Mutating an antibody Fv against the FDX-ACB domain of phenylalanine–tRNA ligase

The target is the FDX-ACB domain of the phenylalanine–tRNA ligase beta subunit from Prochlorococcus marinus: PTVPAMELDLAVIVSKECSCSDLIQAIRKAGKPLLEHVELIDRFEGGQLDPYSCSQAFRLRYRSKDRTLSEDKVNPIHEKVRQALVKQFSAELR

The starting antibody Fv has these heavy (VH) and light (VL) variable domains: VH: QVQLQESGPGLVKPSQTLSLTCSFSGFSASAFNFRVGWIRQPSGKGLEWLANISWKDTKLYNPSLKSRLTISKDTSKNQVSLKITSVTAADTAVYFCARIKVPQAAFGSWGQGTLVTVSS VL: DIQMTQSTSSLSASVGDRVTITCRASQSIGSNLNWYQQKPGKAVKLLIYWASRLESGVPSRFSGSGSGTDYTLTISSLQQEDFATYFCQQGYSESLTFGQGTKLEIK

The predicted pose of the binder on its target:
Amino acid sequence: PTVPAMELDLAVIVSKECSCSDLIQAIRKAGKPLLEHVELIDRFEGGQLDPYSCSQAFRLRYRSKDRTLSEDKVNPIHEKVRQALVKQFSAELR
Amino acid sequence: QVQLQESGPGLVKPSQTLSLTCSFSGFSASAFNFRVGWIRQPSGKGLEWLANISWKDTKLYNPSLKSRLTISKDTSKNQVSLKITSVTAADTAVYFCARIKVPQAAFGSWGQGTLVTVSS
Amino acid sequence: DIQMTQSTSSLSASVGDRVTITCRASQSIGSNLNWYQQKPGKAVKLLIYWASRLESGVPSRFSGSGSGTDYTLTISSLQQEDFATYFCQQGYSESLTFGQGTKLEIK
Repeated sequence: PTVPAMELDLAVIVSKECSCSDLIQAIRKAGKPLLEHVELIDRFEGGQLDPYSCSQAFRLRYRSKDRTLSEDKVNPIHEKVRQALVKQFSAELR
Repeated sequence: QVQLQESGPGLVKPSQTLSLTCSFSGFSASAFNFRVGWIRQPSGKGLEWLANISWKDTKLYNPSLKSRLTISKDTSKNQVSLKITSVTAADTAVYFCARIKVPQAAFGSWGQGTLVTVSS
Repeated sequence: DIQMTQSTSSLSASVGDRVTITCRASQSIGSNLNWYQQKPGKAVKLLIYWASRLESGVPSRFSGSGSGTDYTLTISSLQQEDFATYFCQQGYSESLTFGQGTKLEIK
């Protein structure tokens, strides 16, 4: 039977010159081994953001091949992903 | 720690081109949040932003001066340069370079400034 | 361009005073307002960003407030080293602009 996934969203403020492709690549690397899929779900410029930045939001799907995941298994990997974006892209976490 | 230092000619004659260099350390021109700008201040007057350049070489210029300004960077030397063509006495000022913090769009670290005088 | 106005060019005060410096933008700038301190012979120093957030290493006697078009910098108990010129700057548009400055002098 198919094991359920856990989905978590992640939003960051980065330079608007950062491509979503670069961010996705870093997310995939940091999210191993449980991260199976990441997609951009929103991108925003303007409003209350400074003129050099954008907000990018991603949906991350975590799954084990053979067991249902718990928060205590996923949360450390998700935090590793968040910190990778801070370190690599000087991202501000939302 | 972040440091920036301007260098320039001190004295330039009218109609010539003013060339300035900003050398910096403590941050990288290839970092995804890199942005360095130039600001000037005539004696006893306020601050005027001139130009800035990003890690991808995206260049922005003060619209009132854009036709006379050229900004560039040399990533391998950690340097940013500014040229101002056809100078007049109105271009006499202290010239600063500064790191722009993204996402704040704030000048977070400044050089000490270099005085440039335009005089015959 | 967004014009930034500091209505007071010069302000006299004594050590220990509470001092308020104002800045007005020609349009709403979404609280993207920064404050700087300039002293002769020293590098310009960022004090406050996003209207109210204190830059690392800046003493807690400095604070900022405001929204929309009207912003203030407050020094709660003035120290000898705080005599300087203070500038506001909007970071809302790509064409960054500064206020004219307010010089804070010893009374």

The site spans target loops bearing E17, C18 and Q48 through Y52, together with I13 on a strand, F89 on a helix and the adjacent S90. At the start, CDR-H1 lies against target C18, F89 and S90, CDR-H2 gathers around target E17, and CDR-H3 and VL meet the target's Y52 loop. Antibody residues are marked VH or VL, and numbering is sequential along each chain.

All structures and outcomes here are computed, with each verdict resting on a predicted interface rather than an experiment. Each mutant is built on and compared with the working design, the best sequence so far.

The first mutant, VH K56I + VH L60I, is a far poorer predicted binder. In the starting design, VH K56 rests against target E17 and VH L60 against target Y52. Isoleucine branches close to the backbone and may fit CDR-H2 less well, but the mutant cannot be placed reliably on the target, and neither mutation can be blamed alone.

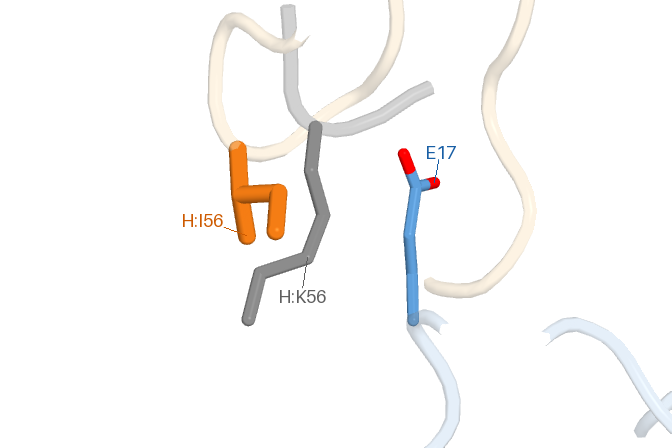
VH K56I beside target E17, with the old side chain gray, the new one orange and the target blue. Dashes in these pictures mark polar contacts in a single prediction; some don't hold up in repeat predictions, and the text doesn't count them.

VH R35A is expected to reduce affinity greatly. The arginine forms a salt bridge with target E17 and lies against target Y52, linking two loops of the site. The mutant's binding geometry is uncertain, but alanine has neither the charge nor the reach for that job, which probably explains the loss.

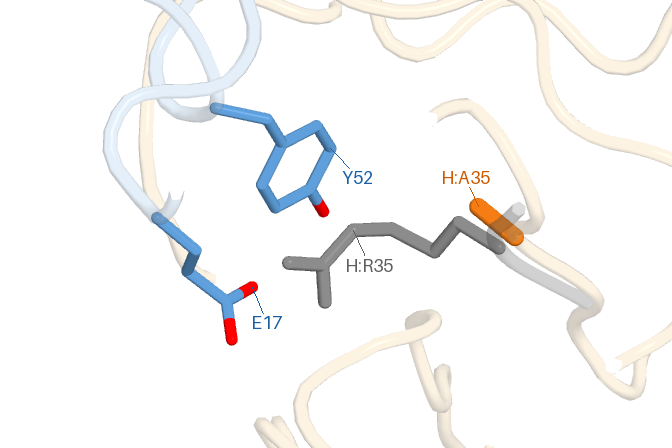
VH R35A laid onto the earlier design's pose, with target E17 and Y52.

With VH F32A, predicted affinity decreases. The phenylalanine in CDR-H1 touches target C18 and F89, a small hydrophobic patch. The starting sequence may depend on this contact to settle onto the target, although no dependable model of the alanine complex is available to show it.

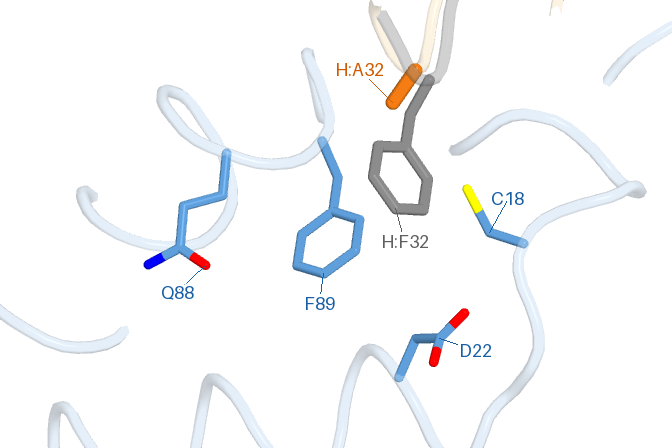
VH F32A laid onto the earlier design's pose, with target C18, D22, Q88 and F89.

VH F32W is a poorer predicted binder. Tryptophan keeps an aromatic side chain at the position facing target C18 and F89, but its double ring is larger and has a polar NH. Its placement is unresolved, so the lesson is limited: extra aromatic surface does not help here.

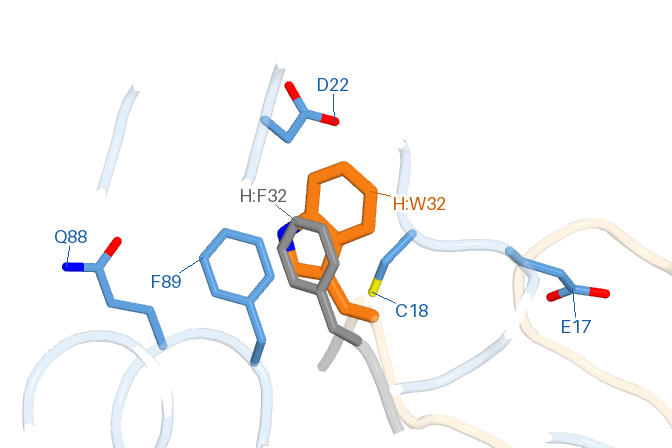
VH F32W among target E17, C18, D22, Q88 and F89.

VH F32G + VL E94R is predicted to destabilize the complex. Glycine removes the CDR-H1 ring. In CDR-L3, VL E94 makes a salt bridge with target K16, touches target P51 and Y52, and has a backbone hydrogen bond to the latter. Arginine could repel that lysine, but the new contacts are uncertain and the two effects cannot be separated.

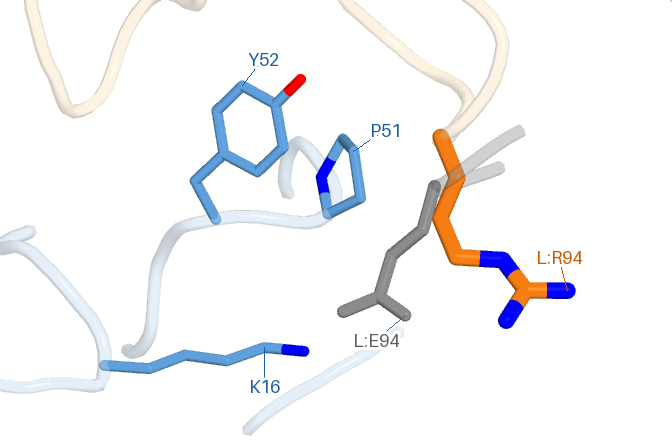
VL E94R with target K16, P51 and Y52.

VH V102W brings a predicted loss. This CDR-H3 valine sits against target Y52, as do VH I100 and VH A105. Tryptophan may be too bulky for a place that suits a compact hydrophobic group, though the prediction is too unsure to show a clash. The starting sequence remains the working design.

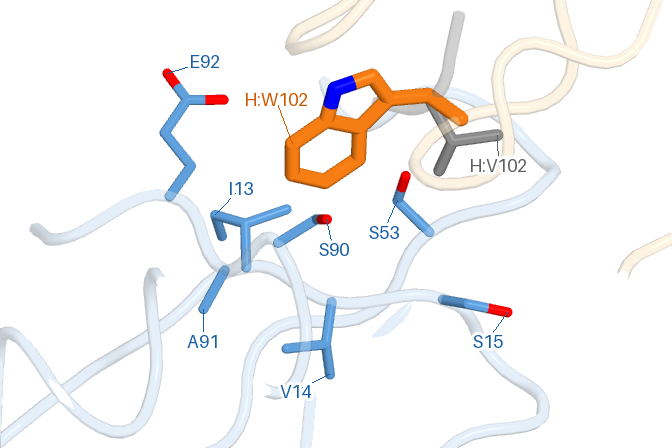
VH V102W with target I13, V14, S15, S53, S90, A91 and E92.

VH W55F + VH Q104S is a far better predicted binder and becomes the working design. Where VH W55 leaned on target E17, VH F55 makes a backbone hydrogen bond to it, and neighbouring VH K56 gains one too. In CDR-H3, VH Q104 only grazed target D50, whereas VH S104 forms a backbone hydrogen bond with it.

Elsewhere, VH F32 adds contact with target D22 and VH N33 with target F89, while VH A105 leaves target D50 and P51 and VL W50 leaves target L49. The smaller side chains may let the loops settle into better hydrogen-bonding positions, but the credit belongs to the pair.

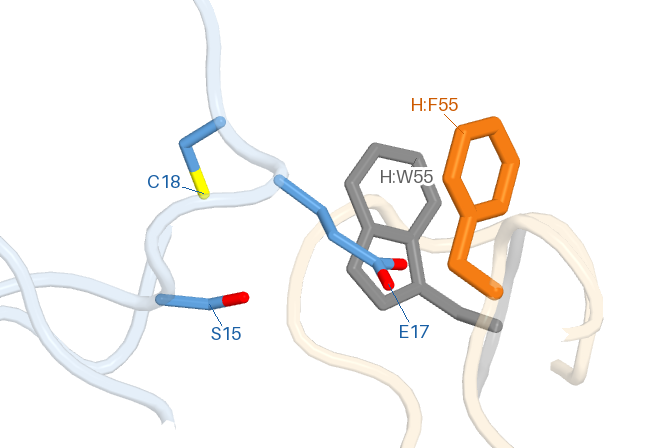
VH W55F with target S15, E17 and C18.

VH K56N + VL G30A is expected to reduce affinity. The asparagine keeps the lysine's packing and backbone hydrogen bond with target E17, and the CDR-L1 alanine turns a glancing approach to target Q48 into real contact. However, VH T58 loses its hydrogen bond to target E17. That may outweigh the added packing, whichever mutation causes it.

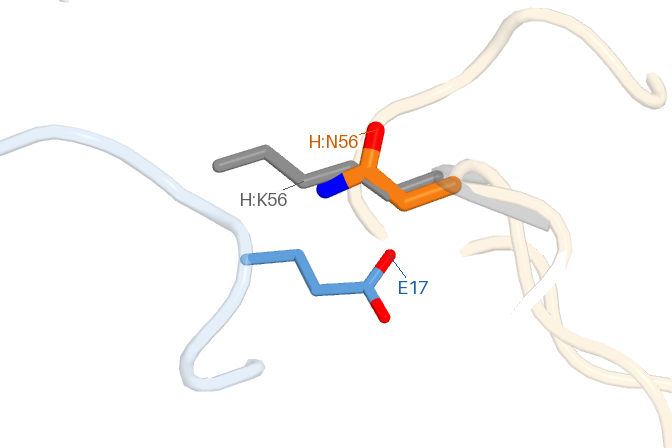
VH K56N next to target E17.

With VH N33D, predicted affinity increases, and the mutation is carried forward. Like the asparagine, the aspartate lies against target F89 and S90 and hydrogen-bonds to the serine. It adds a negative charge to CDR-H1 with almost no change in shape. The unchanged contacts do not explain the gain.

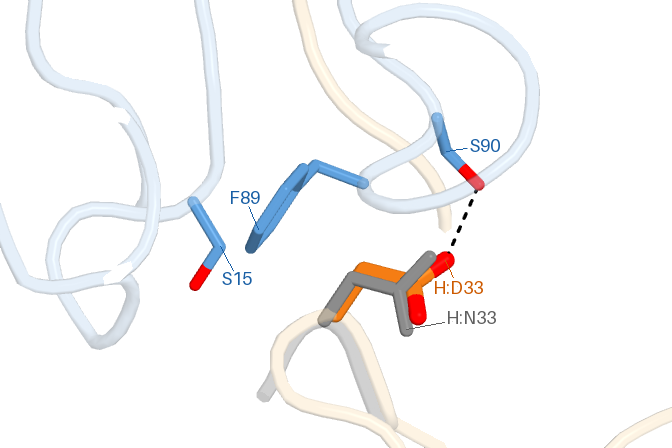
VH N33D with target S15, F89 and S90.

VH F55T + VL W50N is a poorer predicted binder. Threonine loses the backbone hydrogen bond to target E17 and scarcely reaches that residue. VL W50, in CDR-L2, by now rests on target I13 and E92, and asparagine finds no lasting partner there.

The effects spread: VH V102 exchanges target V14 and S53 for S15, and VH P103 leaves target E92. Hydrogen bonds gained from VH F32 to target S15 and from VH K56 to the target E17 backbone apparently do not compensate. One or both rings probably help seat the loops.

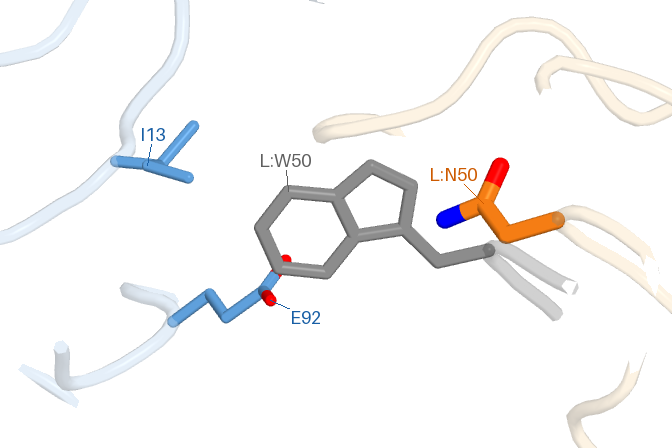
VL W50N with target I13 and E92.

VL N32G + VL G91Y gives a large predicted loss. VL N32, in CDR-L1, hydrogen-bonds to the backbone of target Q48 and D50 and nestles against the aspartate, and glycine keeps none of this. In CDR-L3, the tyrosine presses on target D50, which VL G91 only brushed.

VH V102 shifts from target S53 to S15 and VH A105 regains target D50, but the VH R35 salt bridge to target E17 disappears, as does contact between VL Y49 and target E92. Such scattered changes suggest that the pair disturbs how the whole Fv sits.

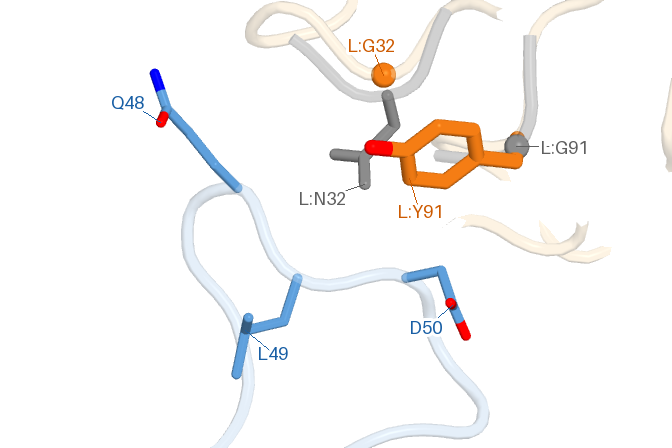
VL G91Y and VL N32G with target Q48, L49 and D50.

VH R35G + VH S104E is predicted to destabilize the complex severely. Glycine removes the side chain linking target E17 and Y52, while glutamate brings a negative charge to a position whose backbone hydrogen bond is with acidic target D50. No trustworthy arrangement emerges. The VH R35A result suggests that losing the arginine could suffice, so the cost of the glutamate is unknown.

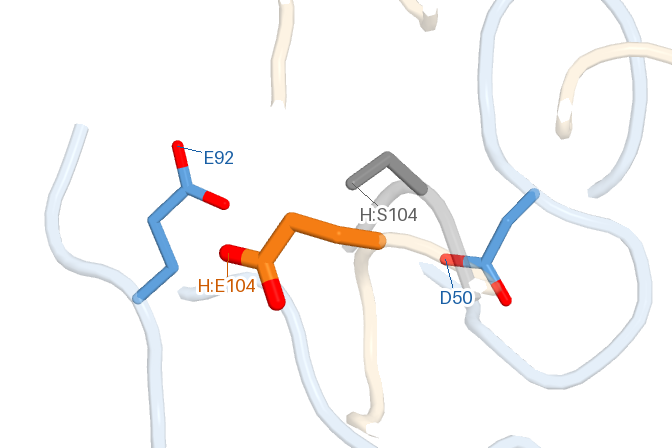
VH S104E with target D50 and E92.

For VH K56E + VL N32I, predicted affinity decreases sharply. The first mutation places an acid where lysine lay against target E17. The second removes the amide suited to bonding with the backbone of target Q48 and D50. Repulsion and lost hydrogen bonds are both plausible causes, but the modelled complex is too uncertain to confirm either.

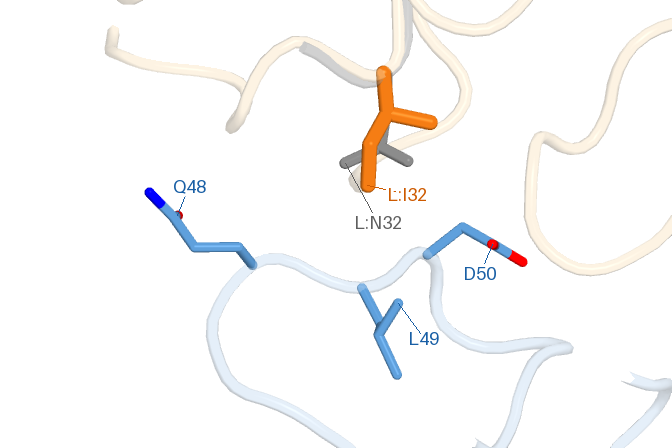
VL N32I laid onto the earlier design's pose, with target Q48, L49 and D50.

VL R53T is expected to reduce affinity. This CDR-L2 arginine forms a salt bridge with target E92, whereas the short, neutral threonine makes no consistent contact. With only one mutation and no other contact changes, the lost charge pair is the likely cause.

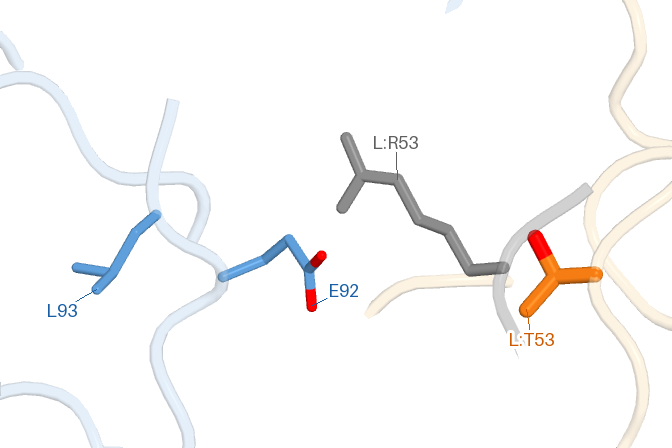
VL R53T with target E92 and L93.

VH P103F is a much poorer predicted binder. Phenylalanine keeps the proline's contacts with target I13 and E92, and adds packing against target A91 and a backbone hydrogen bond to target D50. Meanwhile, VH V102 comes away from target Y52 and S53, and VH R35 loses its salt bridge to target E17. Proline restricts the backbone and may hold CDR-H3 in a shape that supports those interactions. Local additions have to be weighed against losses across the interface.

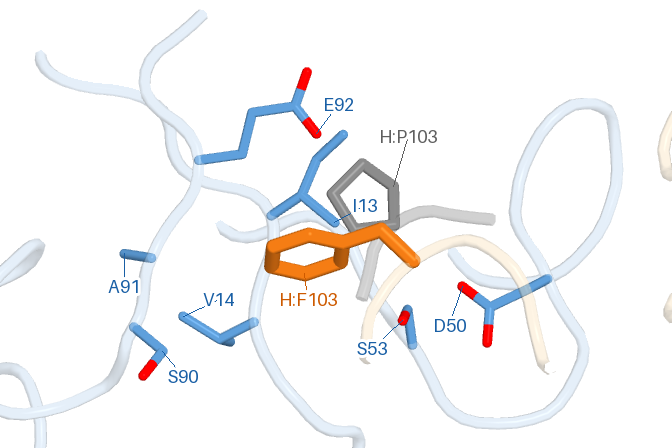
VH P103F with target I13, V14, D50, S53, S90, A91 and E92.

VH F32A, made on the current working design, is expected to enhance affinity and is kept. The phenylalanine touched target C18, D22 and F89, while alanine retains only C18, so the contacts alone do not explain the gain. The same mutation was a predicted loss in the starting sequence. The intervening VH W55F, Q104S and N33D mutations may secure the interface enough to make the ring dispensable. A mutation's effect can reverse when its surroundings change.

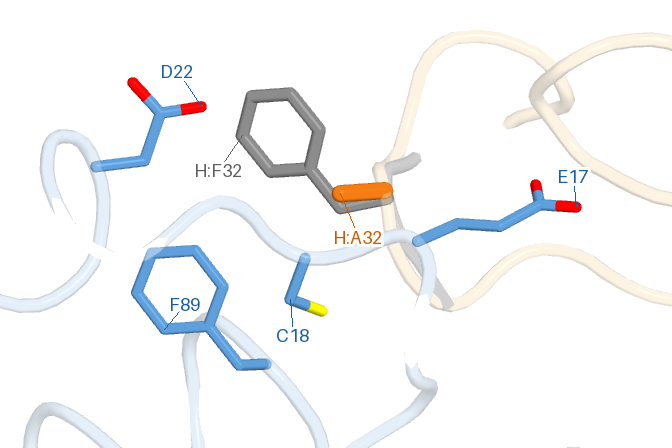
VH F32A with target E17, C18, D22 and F89.

VH K56L leaves predicted affinity about the same, and the working design keeps its lysine. Leucine preserves both the packing and the backbone hydrogen bond with target E17, and VH V102 adds contact with target S15. A positive charge therefore seems unnecessary here, despite the nearby acid.

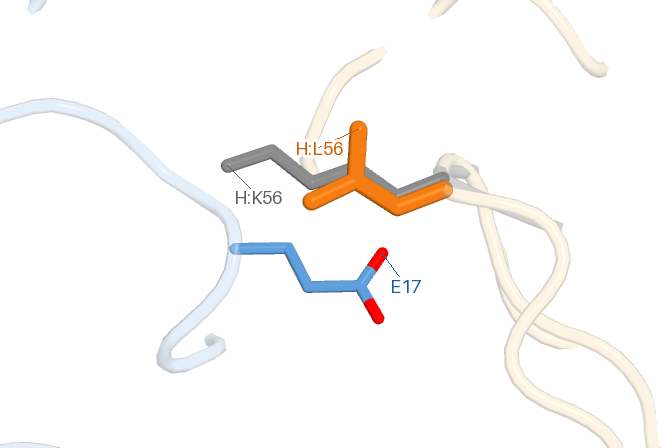
VH K56L next to target E17.

The best design overall carries VH F32A + VH N33D + VH W55F + VH Q104S. It is a far better predicted binder than the start, and its interface is modelled with confidence.

Its sequence is: VH: QVQLQESGPGLVKPSQTLSLTCSFSGFSASAADFRVGWIRQPSGKGLEWLANISFKDTKLYNPSLKSRLTISKDTSKNQVSLKITSVTAADTAVYFCARIKVPSAAFGSWGQGTLVTVSS VL: DIQMTQSTSSLSASVGDRVTITCRASQSIGSNLNWYQQKPGKAVKLLIYWASRLESGVPSRFSGSGSGTDYTLTISSLQQEDFATYFCQQGYSESLTFGQGTKLEIK

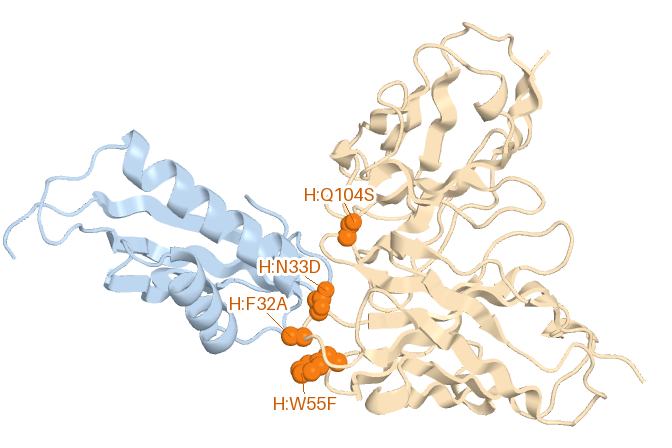
The whole final complex, with the target pale blue, the antibody pale orange and side chains that differ from the start as orange spheres.

Against this target, the predictions favor a binder that holds target E17 and Y52 together. The long, positive VH R35 reaches both. Around target E17, the favored design places hydroxyl groups at VH S54 and T58 and backbone hydrogen bonds at VH F55 and K56, where leucine also serves. Around target Y52, it offers a hydrogen bond from VH N52 and aliphatic surface from VH L60, I100, V102 and A105, though most of these were not varied alone.

The predictions also favor a compact CDR-H3, with valine at VH 102, proline at VH 103 and, in combination with VH F55, serine at VH 104. Target E92 is best met by the positive VL R53, with aromatic VL Y49 and W50 alongside, while the amide of VL N32 suits the backbone at target Q48. In CDR-H1, aspartate is preferred at VH 33, and alanine at VH 32 once the other retained mutations are present.

The changes to avoid, by these predictions, are shortening either salt-bridging arginine, putting bulky rings at VH 102 or 103, and gaining local packing at the expense of the polar bonds to target E17.